A protein surface crowded with arginine and lysine poses an awkward problem for an antibody. These side chains are long and flexible, with charged tips that need water or polar partners and hydrocarbon stems that do not. The largely helical site considered here, on ribosome-binding factor A from Syntrophobacterales, mixes them with acidic and hydrophobic residues, so a binder must meet several kinds of chemistry in a small area.

The target sequence is: MGGQRTERVADLIQKEVAYIIQRKVRDPRLVGITITAVRMSRDLKRATVFYCDTLGRHERSDIDAAFAKARTFIRRELAERVYLRYLPDLSFVYDDSFDYGEKIDLLLRKIHGNG

The starting antibody Fv is: VH: QVQLVQSGAEVKKPGASVKVSCKASGYSITSSGISWVRQAPGQGLEWMGVILRGRYIEYAQKLQGRVTMTTDTSTSTAYMELRSLRSDDTAVYYCARLIDNGMDVWGQGTTVTVSS VL: DIQMTQSPSSLSASVGDRVTITCRASEDVYGELSWYQQKPGKAPKLLIYATDDLHTGVPSRFSGSGSGTDFTLTISSLQPEDFATYYCQQSFDLPTFGQGTKLEIK

Here is the predicted structure of the unmutated complex.
């Protein structure tokens, strides 16, 4: 149950943080950001929030600065929306898993033929 | 009728602690936040901190380490404790219900006087 | 912390006047700006939240506007009960209040 609980909390955080960034944060540097995954620490006190930039209008350093400025606001908004014993600290990290996912997909097709 | 009723006036010496209570009625204290705001004589409003849903806490930076905010759901009461009191902590202390849109219901205020 | 500066610090006006009070933040607060009214010996009262949203029960003569770092509270036709001190507050980061604007009868 512990592993399933961390996954459920990660899914909840992903959904709610995506909503907050889309609907509540008005910083233009965060327009077009998609939250792709959340990884929870074992003790549920830290969350790593993975993002990608679908519009590509801003340098990654500018996007990271926008997240740093908005972190307190995002965390407070999250506290109003979720019922957790501990609200995790949030870290925002660029997600480059698209290249990894594409490599895995290519490998699966090679192993299974024309899968 | 949403209402916040605070404990009575307090007189303290420097170095002491004070704990102000804020009893909520007409709503569930866990459904929103409780903010604490103080006002020194003749001065403006100073935000002290907030406790959201009994769990998430933010404190004003200058009060970090001296203040503790808690709730007791069984009595529908929020508490603010300020330790190591100084004369410049003399103020009226307010609790207020924080909803998405601001501090919409305020307690009547509690005067805390710190004098030697 | 984000510093909030109100202007003017005090102002005298007559019943029926249009009154404007301004509030400047030291950095962008992304519209997370509220206005409160306080009369002597009383707790503050919420007027406006999210820059321009009027709190329930507040008269329509009160309005808010602004963006970025600059915000305005307007009273379109001043009434006798509007003589009070007005505070802005940002809540994007750790909340901070402006120093207040005292509105007095001329």
């Amino acid at each position: 149950m512990g592993g399933q609980r961390t996954e459920r909390v990660a899914d909840l955080i992903q959904k709610e943080v995506a909503y907050i960034i889309q609907r509540k944060v008005r910083d233009p540097r965060l327009v077009g950001i998609t939250i792709t995954a959340v990884r929870m620490s074992r003790d549920l006190k830290r969350a790593t929030v993975f993002y990608c930039d679908t519009l590509g209008r801003h340098e990654r350093s500018d996007i990271d600065a926008a997240f740093a400025k908005a972190r307190t606001f995002i965390r407070r908004e999250l506290a109003e929306r979720v019922y957790l014993r501990y609200l995790p600290d949030l870290s925002f990290v660029y997600d480059d898993s698209f290249d990894y996912g594409e490599k895995i997909d290519l490998l699966l097709r090679k192993i299974h033929g024309n899968g | 009728q949403v209402q916040l009723v605070q404990s009575g006036a307090e007189v303290k010496k420097p170095g002491a602690s004070v704990k102000v209570s804020c009893k909520a009625s007409g709503y569930s204290i866990t459904s929103s936040g409780i903010s604490w705001v103080r006002q020194a004589p003749g001065q403006g409003l100073e935000w002290m901190g907030v406790i959201l849903r009994g769990r998430y806490i933010e404190y004003a930076q200058k009060l970090q380490g001296r203040v503790t905010m808690t709730t007791d759901t069984s009595t529908s009461t929020a508490y603010m404790e300020l330790r190591s009191l100084r004369s410049d902590d003399t103020a009226v202390y307010y609790c207020a219900r924080l909803i998405d849109n601001g501090m919409d219901v305020w307690g009547q205020g509690t005067t805390v006087t710190v004098s030697s | 912390d984000i510093q909030m500066t109100q202007s003017p610090s005090s102002l005298s006006a007559s019943v029926g006047d249009r009154v404007t009070i301004t509030c400047r933040a030291s950095e962008d607060v992304y519209g997370e700006l509220s206005w409160y009214q306080q009369k002597p010996g009383k707790a503050p009262k919420l007027l406006i939240y999210a820059t321009d949203d009027l709190h329930t029960g507040v008269p329509s003569r009160f309005s808010g506007s602004g963006s970025g770092t600059d915000f305005t509270l307007t009273i379109s036709s001043l009434q006798p009960e509007d003589f009070a001190t007005y505070y802005c507050q940002q809540s994007f980061d750790l909340p901070t209040f402006g120093q207040g604007t005292k509105l007095e009868i001329k």

Binding has not been measured, and every structure and outcome described here comes from computational prediction. Residues are numbered sequentially along each chain, not by an antibody scheme. Those of the binder are labelled VH or VL, and the rest belong to the target. Each mutant is built on, and compared with, the best design so far, called the baseline.

In the starting model, the light chain lies against Arg26, Asp27, Lys69, Ala70 and Phe73, while CDR-H2 contacts the stretch from Arg75 to Leu87. Both chains reach Arg76, which forms a salt bridge with VH Glu58 and hydrogen bonds with the backbone of VL Ser91 and VL Asp93.

The first mutation, VH Leu52→Ala, shortens a CDR-H2 side chain that only grazes Arg76, Ala79 and Glu80. The mutant ranks worse and cannot be placed reliably on the target. Light as its contacts are, the leucine may fill space or support the loop in a way that a methyl group cannot.

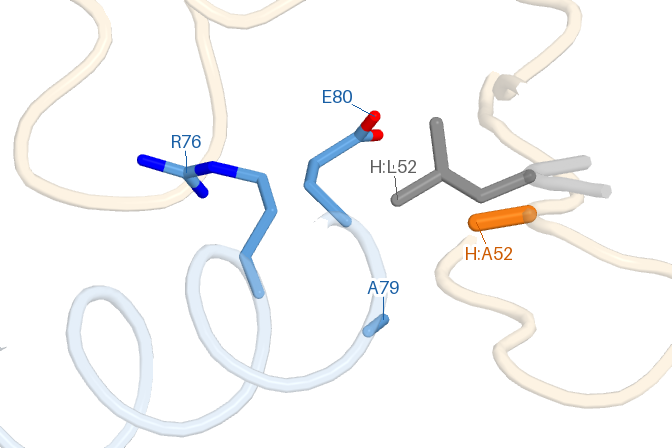
VH Leu52→Ala beside Arg76, Ala79 and Glu80, with the old side chain in gray, the new one in orange and target residues in blue. Here and below, any dashes link polar atoms that lie close in one sampled model; the text counts only contacts that most of the models share.

VL Gly31→Leu adds a side chain in CDR-L1, where the glycine makes marginal contact with Arg26. Predicted binding is reduced, and again no dependable binding geometry emerges. There may be no room for leucine, or the loop may need a backbone conformation that glycine adopts more readily.

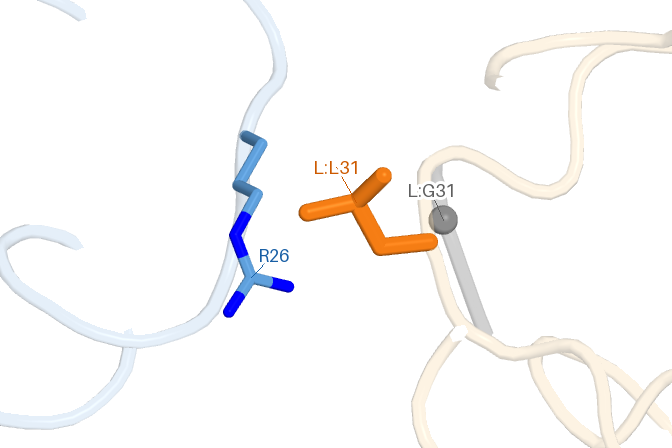
VL Gly31→Leu, shown with Arg26 of the target.

In CDR-H3, VH Leu98→Phe replaces a residue that has no consistent contact with the target. This mutation is expected to help, and the mutant becomes the baseline. The new ring rests against Arg76, and elsewhere VL Asp93 gains a hydrogen bond to Thr72. Phenylalanine probably benefits from its longer reach and its flat, electron-rich face, a suitable partner for arginine.

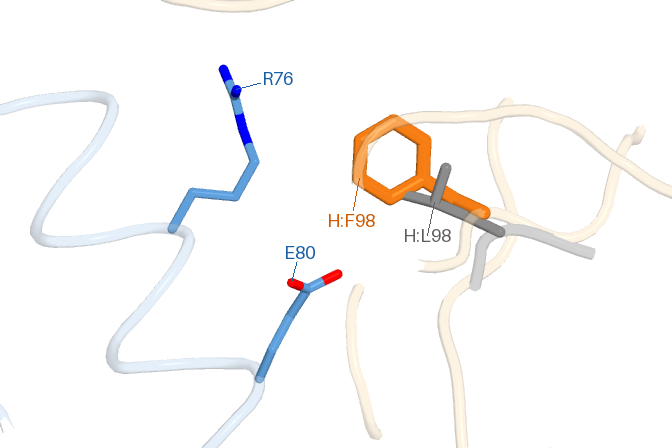
VH Leu98→Phe with the target's Arg76 and Glu80.

VL Phe92→Tyr adds a hydroxyl to the CDR-L3 ring that lies against Lys69, Ala70 and Phe73. Predicted affinity is higher, and the mutation is carried forward. Tyrosine keeps the same partners, while VL Tyr30 acquires a hydrogen bond to Arg29. The benefit may therefore be indirect, since the contacts of the mutated residue do not explain it.

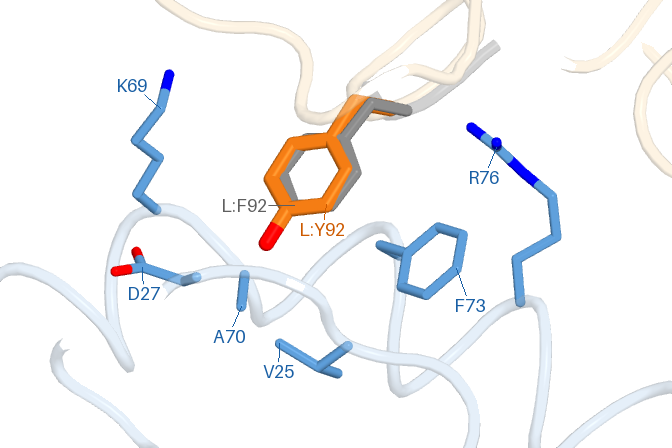
VL Phe92→Tyr among Val25, Asp27, Lys69, Ala70, Phe73 and Arg76.

VH Tyr56→Leu alters a CDR-H2 residue that, in this baseline, touches Ala79 and Leu87 and hydrogen bonds to the backbone of Leu84. The mutant ranks worse. Leucine contacts Arg75, Arg76, Ala79 and Leu87 but cannot make the hydrogen bond, and VH Arg53 loses its own bond to the Glu80 backbone. New contacts appear too, from VH Leu52 to Arg76 and from VH Arg55 to the backbone of Ala79 and Val82. Apparently they do not make up for what the hydroxyl-bearing ring provides.

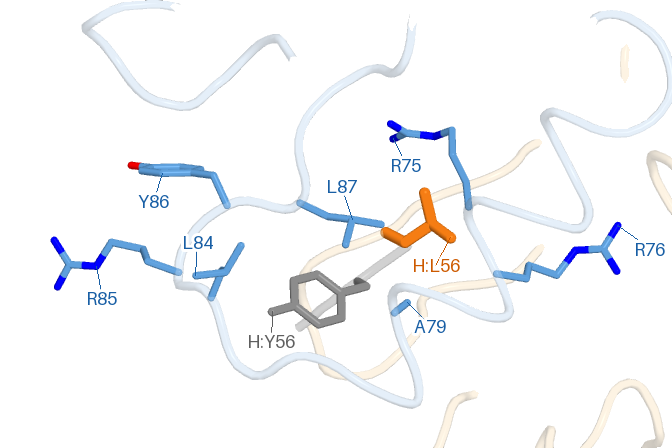
VH Tyr56→Leu with Arg75, Arg76, Ala79 and the target segment from Leu84 to Leu87.

VL Ser91→Pro falls at a CDR-L3 position whose backbone hydrogen bonds to Arg76. It is expected to hurt. The bond survives, so the contacts offer no explanation, although proline may restrict the loop unfavorably.

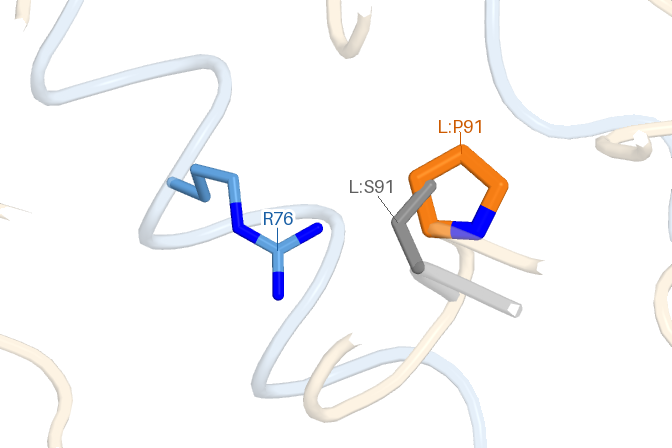
VL Ser91→Pro next to the target's Arg76.

The double mutant VL Tyr30→Arg/Tyr92→Ile exchanges two aromatic residues. VL Tyr30 lies against Arg26, Asp27 and Lys69 and hydrogen bonds to Asp27 and Arg29, while VL Tyr92 covers Lys69, Ala70 and Phe73. Predicted affinity is far lower, and the complex has no well-defined arrangement. Removing both rings and bringing a positive charge near basic target residues could each contribute, but this mutant cannot separate the effects.

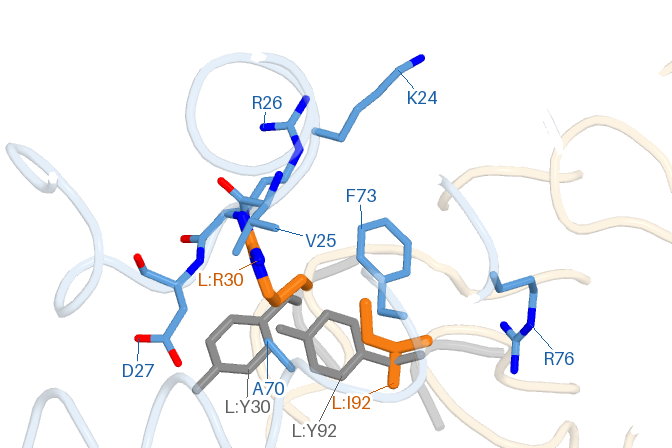
VL Tyr30→Arg/Tyr92→Ile laid onto the baseline pose, with Lys24 to Asp27, Ala70, Phe73 and Arg76 of the target.

VH Leu52→Phe/VL Glu32→Gln enlarges the residue that skims Arg76, Ala79 and Glu80, and removes the charge from one that rests on Phe73. Predicted binding is improved, and both mutations enter the baseline. VH Phe52 now sits firmly against the residues that leucine only brushed, while VL Gln32 keeps the Phe73 contact. Better filling of the space at VH position 52 would agree with the loss seen for alanine, but neither mutation is tested alone, so the gain belongs to the pair.

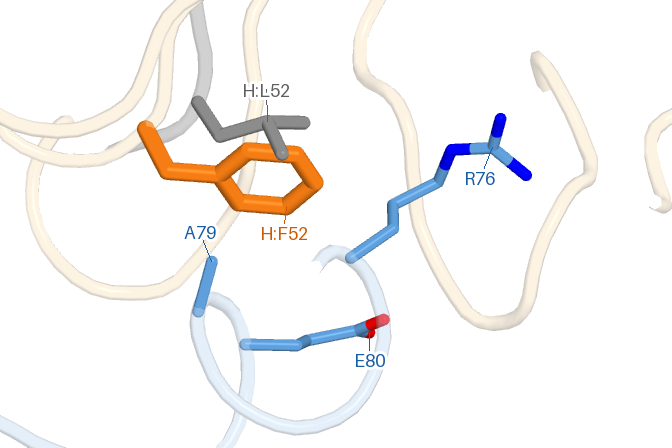
VH Leu52→Phe with Arg76, Ala79 and Glu80 of the target.

VH Glu58→Asn puts a shorter, neutral side chain in place of the salt-bridge partner of Arg76. This mutant ranks far worse. Asparagine scarcely reaches Arg75 and Arg76, and VH Tyr56 loses its packing against both. Hydrogen bonds form from VH Tyr56 to the Leu84 backbone and between the VL Tyr92 backbone and Arg76, yet they do not compensate. A likely reason is that an arginine so enclosed by the binder needs a countercharge nearby.

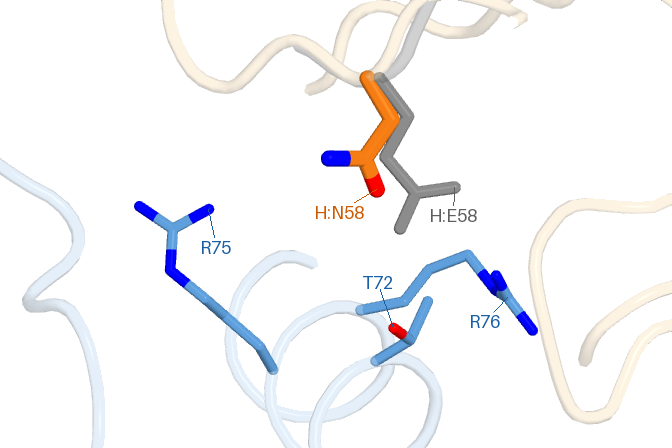
VH Glu58→Asn, shown with Thr72, Arg75 and Arg76.

Made on its own, VL Tyr92→Ile replaces the ring on Lys69, Ala70 and Phe73 with a branched aliphatic group. Predicted affinity is lower. Isoleucine retains Lys69 and Phe73 but loses Ala70, and VH Asp100 comes close to the similarly charged Glu77. A broad ring seems to cover this patch better. The larger loss in the earlier double mutant suggests that VL Tyr30→Arg adds its own cost, although the baselines differ.

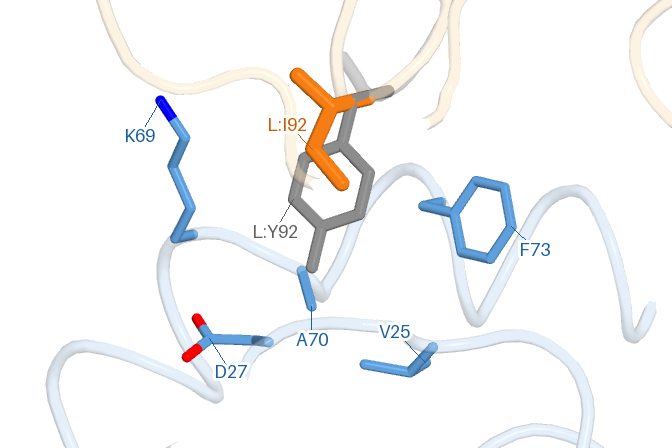
VL Tyr92→Ile among Val25, Asp27, Lys69, Ala70 and Phe73.

VL Ser91→Asp introduces a carboxylate where the backbone accepts a hydrogen bond from Arg76. Predicted binding is reduced. The backbone bond persists, but VH Asn101 loses its hydrogen bond to the same arginine. Taken with the proline result, this suggests that a small, neutral serine suits the local geometry, and that extra negative charge near Arg76 is not automatically useful.

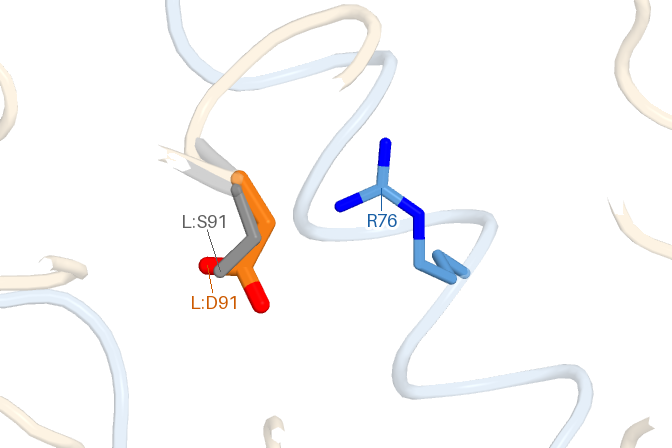
VL Ser91→Asp beside Arg76 of the target.

VL Asp28→Asn neutralizes a CDR-L1 residue that, in the current baseline, only brushes Lys69. Predicted binding is essentially unchanged, and the baseline keeps aspartate. Asparagine makes the same glancing contact, so charge at this position probably matters little.

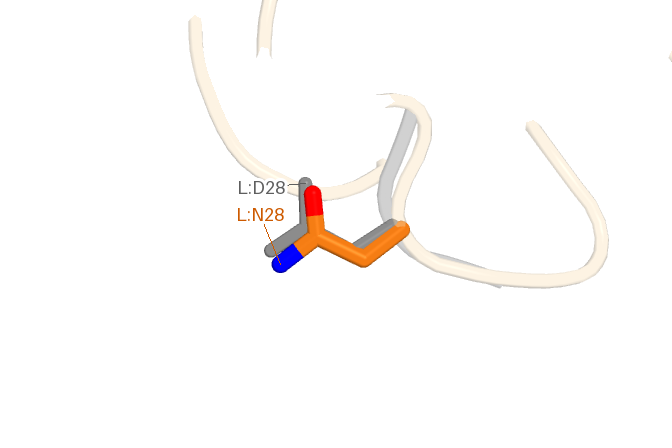
VL Asp28→Asn, with no target residue near enough to be drawn.

In CDR-L2, VL Thr51→Asp places an acid where threonine lies just within reach of Arg26. The mutant ranks about the same and is not retained. Aspartate remains at the fringe and forms no salt bridge, which presumably leaves its charge satisfied by water.

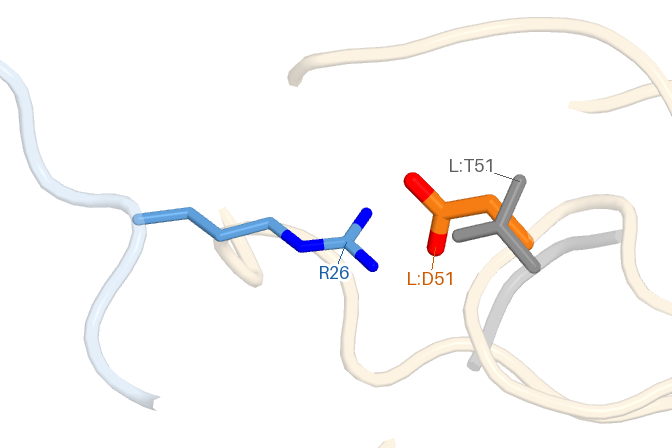
VL Thr51→Asp with the target's Arg26.

VH Arg55→Ile/VL Tyr92→Asp changes both the CDR-H2 residue lying along Arg85 and the ring on Lys69, Ala70 and Phe73. The combination is expected to hurt severely, and it yields no trustworthy model of the complex. Loss of the aromatic ring is a plausible cause, given the isoleucine result at VL position 92, but the share due to the VH mutation is unknown.

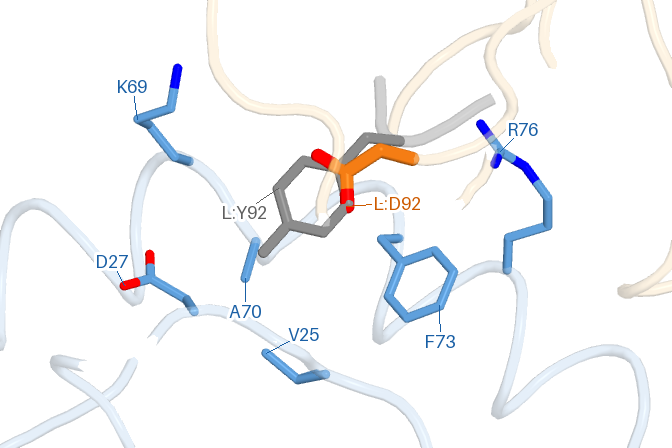
VL Tyr92→Asp laid onto the baseline pose, with Val25, Asp27, Lys69, Ala70, Phe73 and Arg76.

VH Asn101→Pro replaces a CDR-H3 residue that hydrogen bonds to Arg76 and Glu77. Predicted affinity is much lower. Proline makes no lasting contact with the target, and VH Asp100 ends up near Glu77, where the negative charges may repel. The lost hydrogen bonds probably account for much of the effect, perhaps compounded by a change in loop shape.

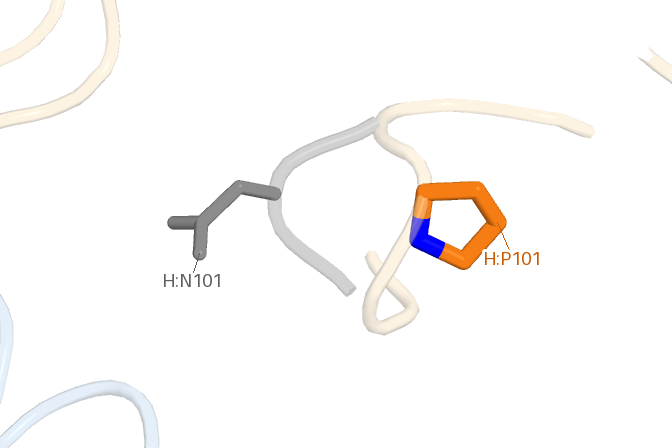
VH Asn101→Pro, with the baseline binder laid onto the mutant's pose and no target residue near enough to be drawn.

VH Tyr56→Phe/VL Asp93→Gly removes the hydroxyl from a ring now touching Arg75, Arg76, Ala79 and Leu87, and the side chain from a residue whose backbone bonds to Arg76. The mutant ranks worse. Both positions keep these contacts, but the hydrogen bond between VH Asn101 and Arg76 disappears. The missing hydroxyl, the lost charge or a more flexible CDR-L3 could be responsible, and the contacts do not distinguish among them.

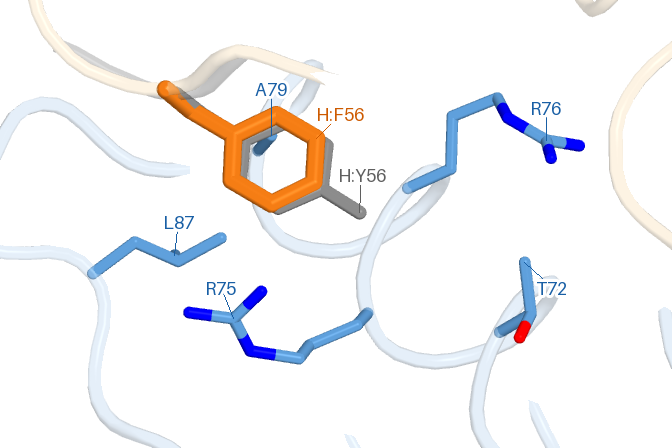
VH Tyr56→Phe with Thr72, Arg75, Arg76, Ala79 and Leu87.

The best design overall carries VH Leu52→Phe/Leu98→Phe and VL Glu32→Gln/Phe92→Tyr. It ranks far better than the starting Fv, and its interface is predicted with confidence.

Its sequence is: VH: QVQLVQSGAEVKKPGASVKVSCKASGYSITSSGISWVRQAPGQGLEWMGVIFRGRYIEYAQKLQGRVTMTTDTSTSTAYMELRSLRSDDTAVYYCARFIDNGMDVWGQGTTVTVSS VL: DIQMTQSPSSLSASVGDRVTITCRASEDVYGQLSWYQQKPGKAPKLLIYATDDLHTGVPSRFSGSGSGTDFTLTISSLQPEDFATYYCQQSYDLPTFGQGTKLEIK

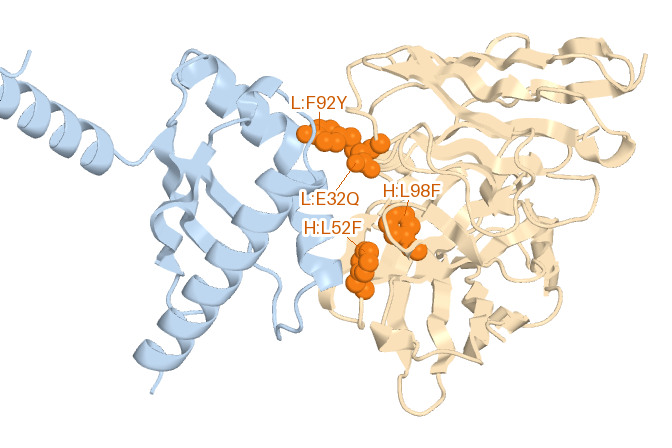
The whole final complex, with the target in pale blue, the binder in pale orange and the side chains that differ from the start as orange spheres.

The predictions favor a binder that surrounds Arg76 with complementary chemistry. VH Glu58 supplies the countercharge, VH Asn101 and the backbone of VL Ser91 and VL Asp93 supply hydrogen bonds, and aromatic rings at VH positions 52, 56 and 98 supply packing, although the phenylalanine at VH position 52 is supported only in company with VL Gln32. On the neighboring patch of Lys69, Ala70 and Phe73, the models prefer an aromatic residue at VL position 92, with tyrosine the best of those tried. They also appear to favor keeping VL Tyr30 against the segment from Arg26 to Arg29.

The same predictions argue against removing the salt bridge, shrinking VH position 52, putting bulk at VL Gly31, or trading the tyrosines at VH position 56 and VL position 92 for aliphatic residues. Proline is disfavored at both VH position 101 and VL position 91, as is aspartate at the latter. Changes of charge at the rim, at VL positions 28 and 51, make little predicted difference, so on this basic surface an acidic side chain seems most valuable when it is placed to meet a particular partner.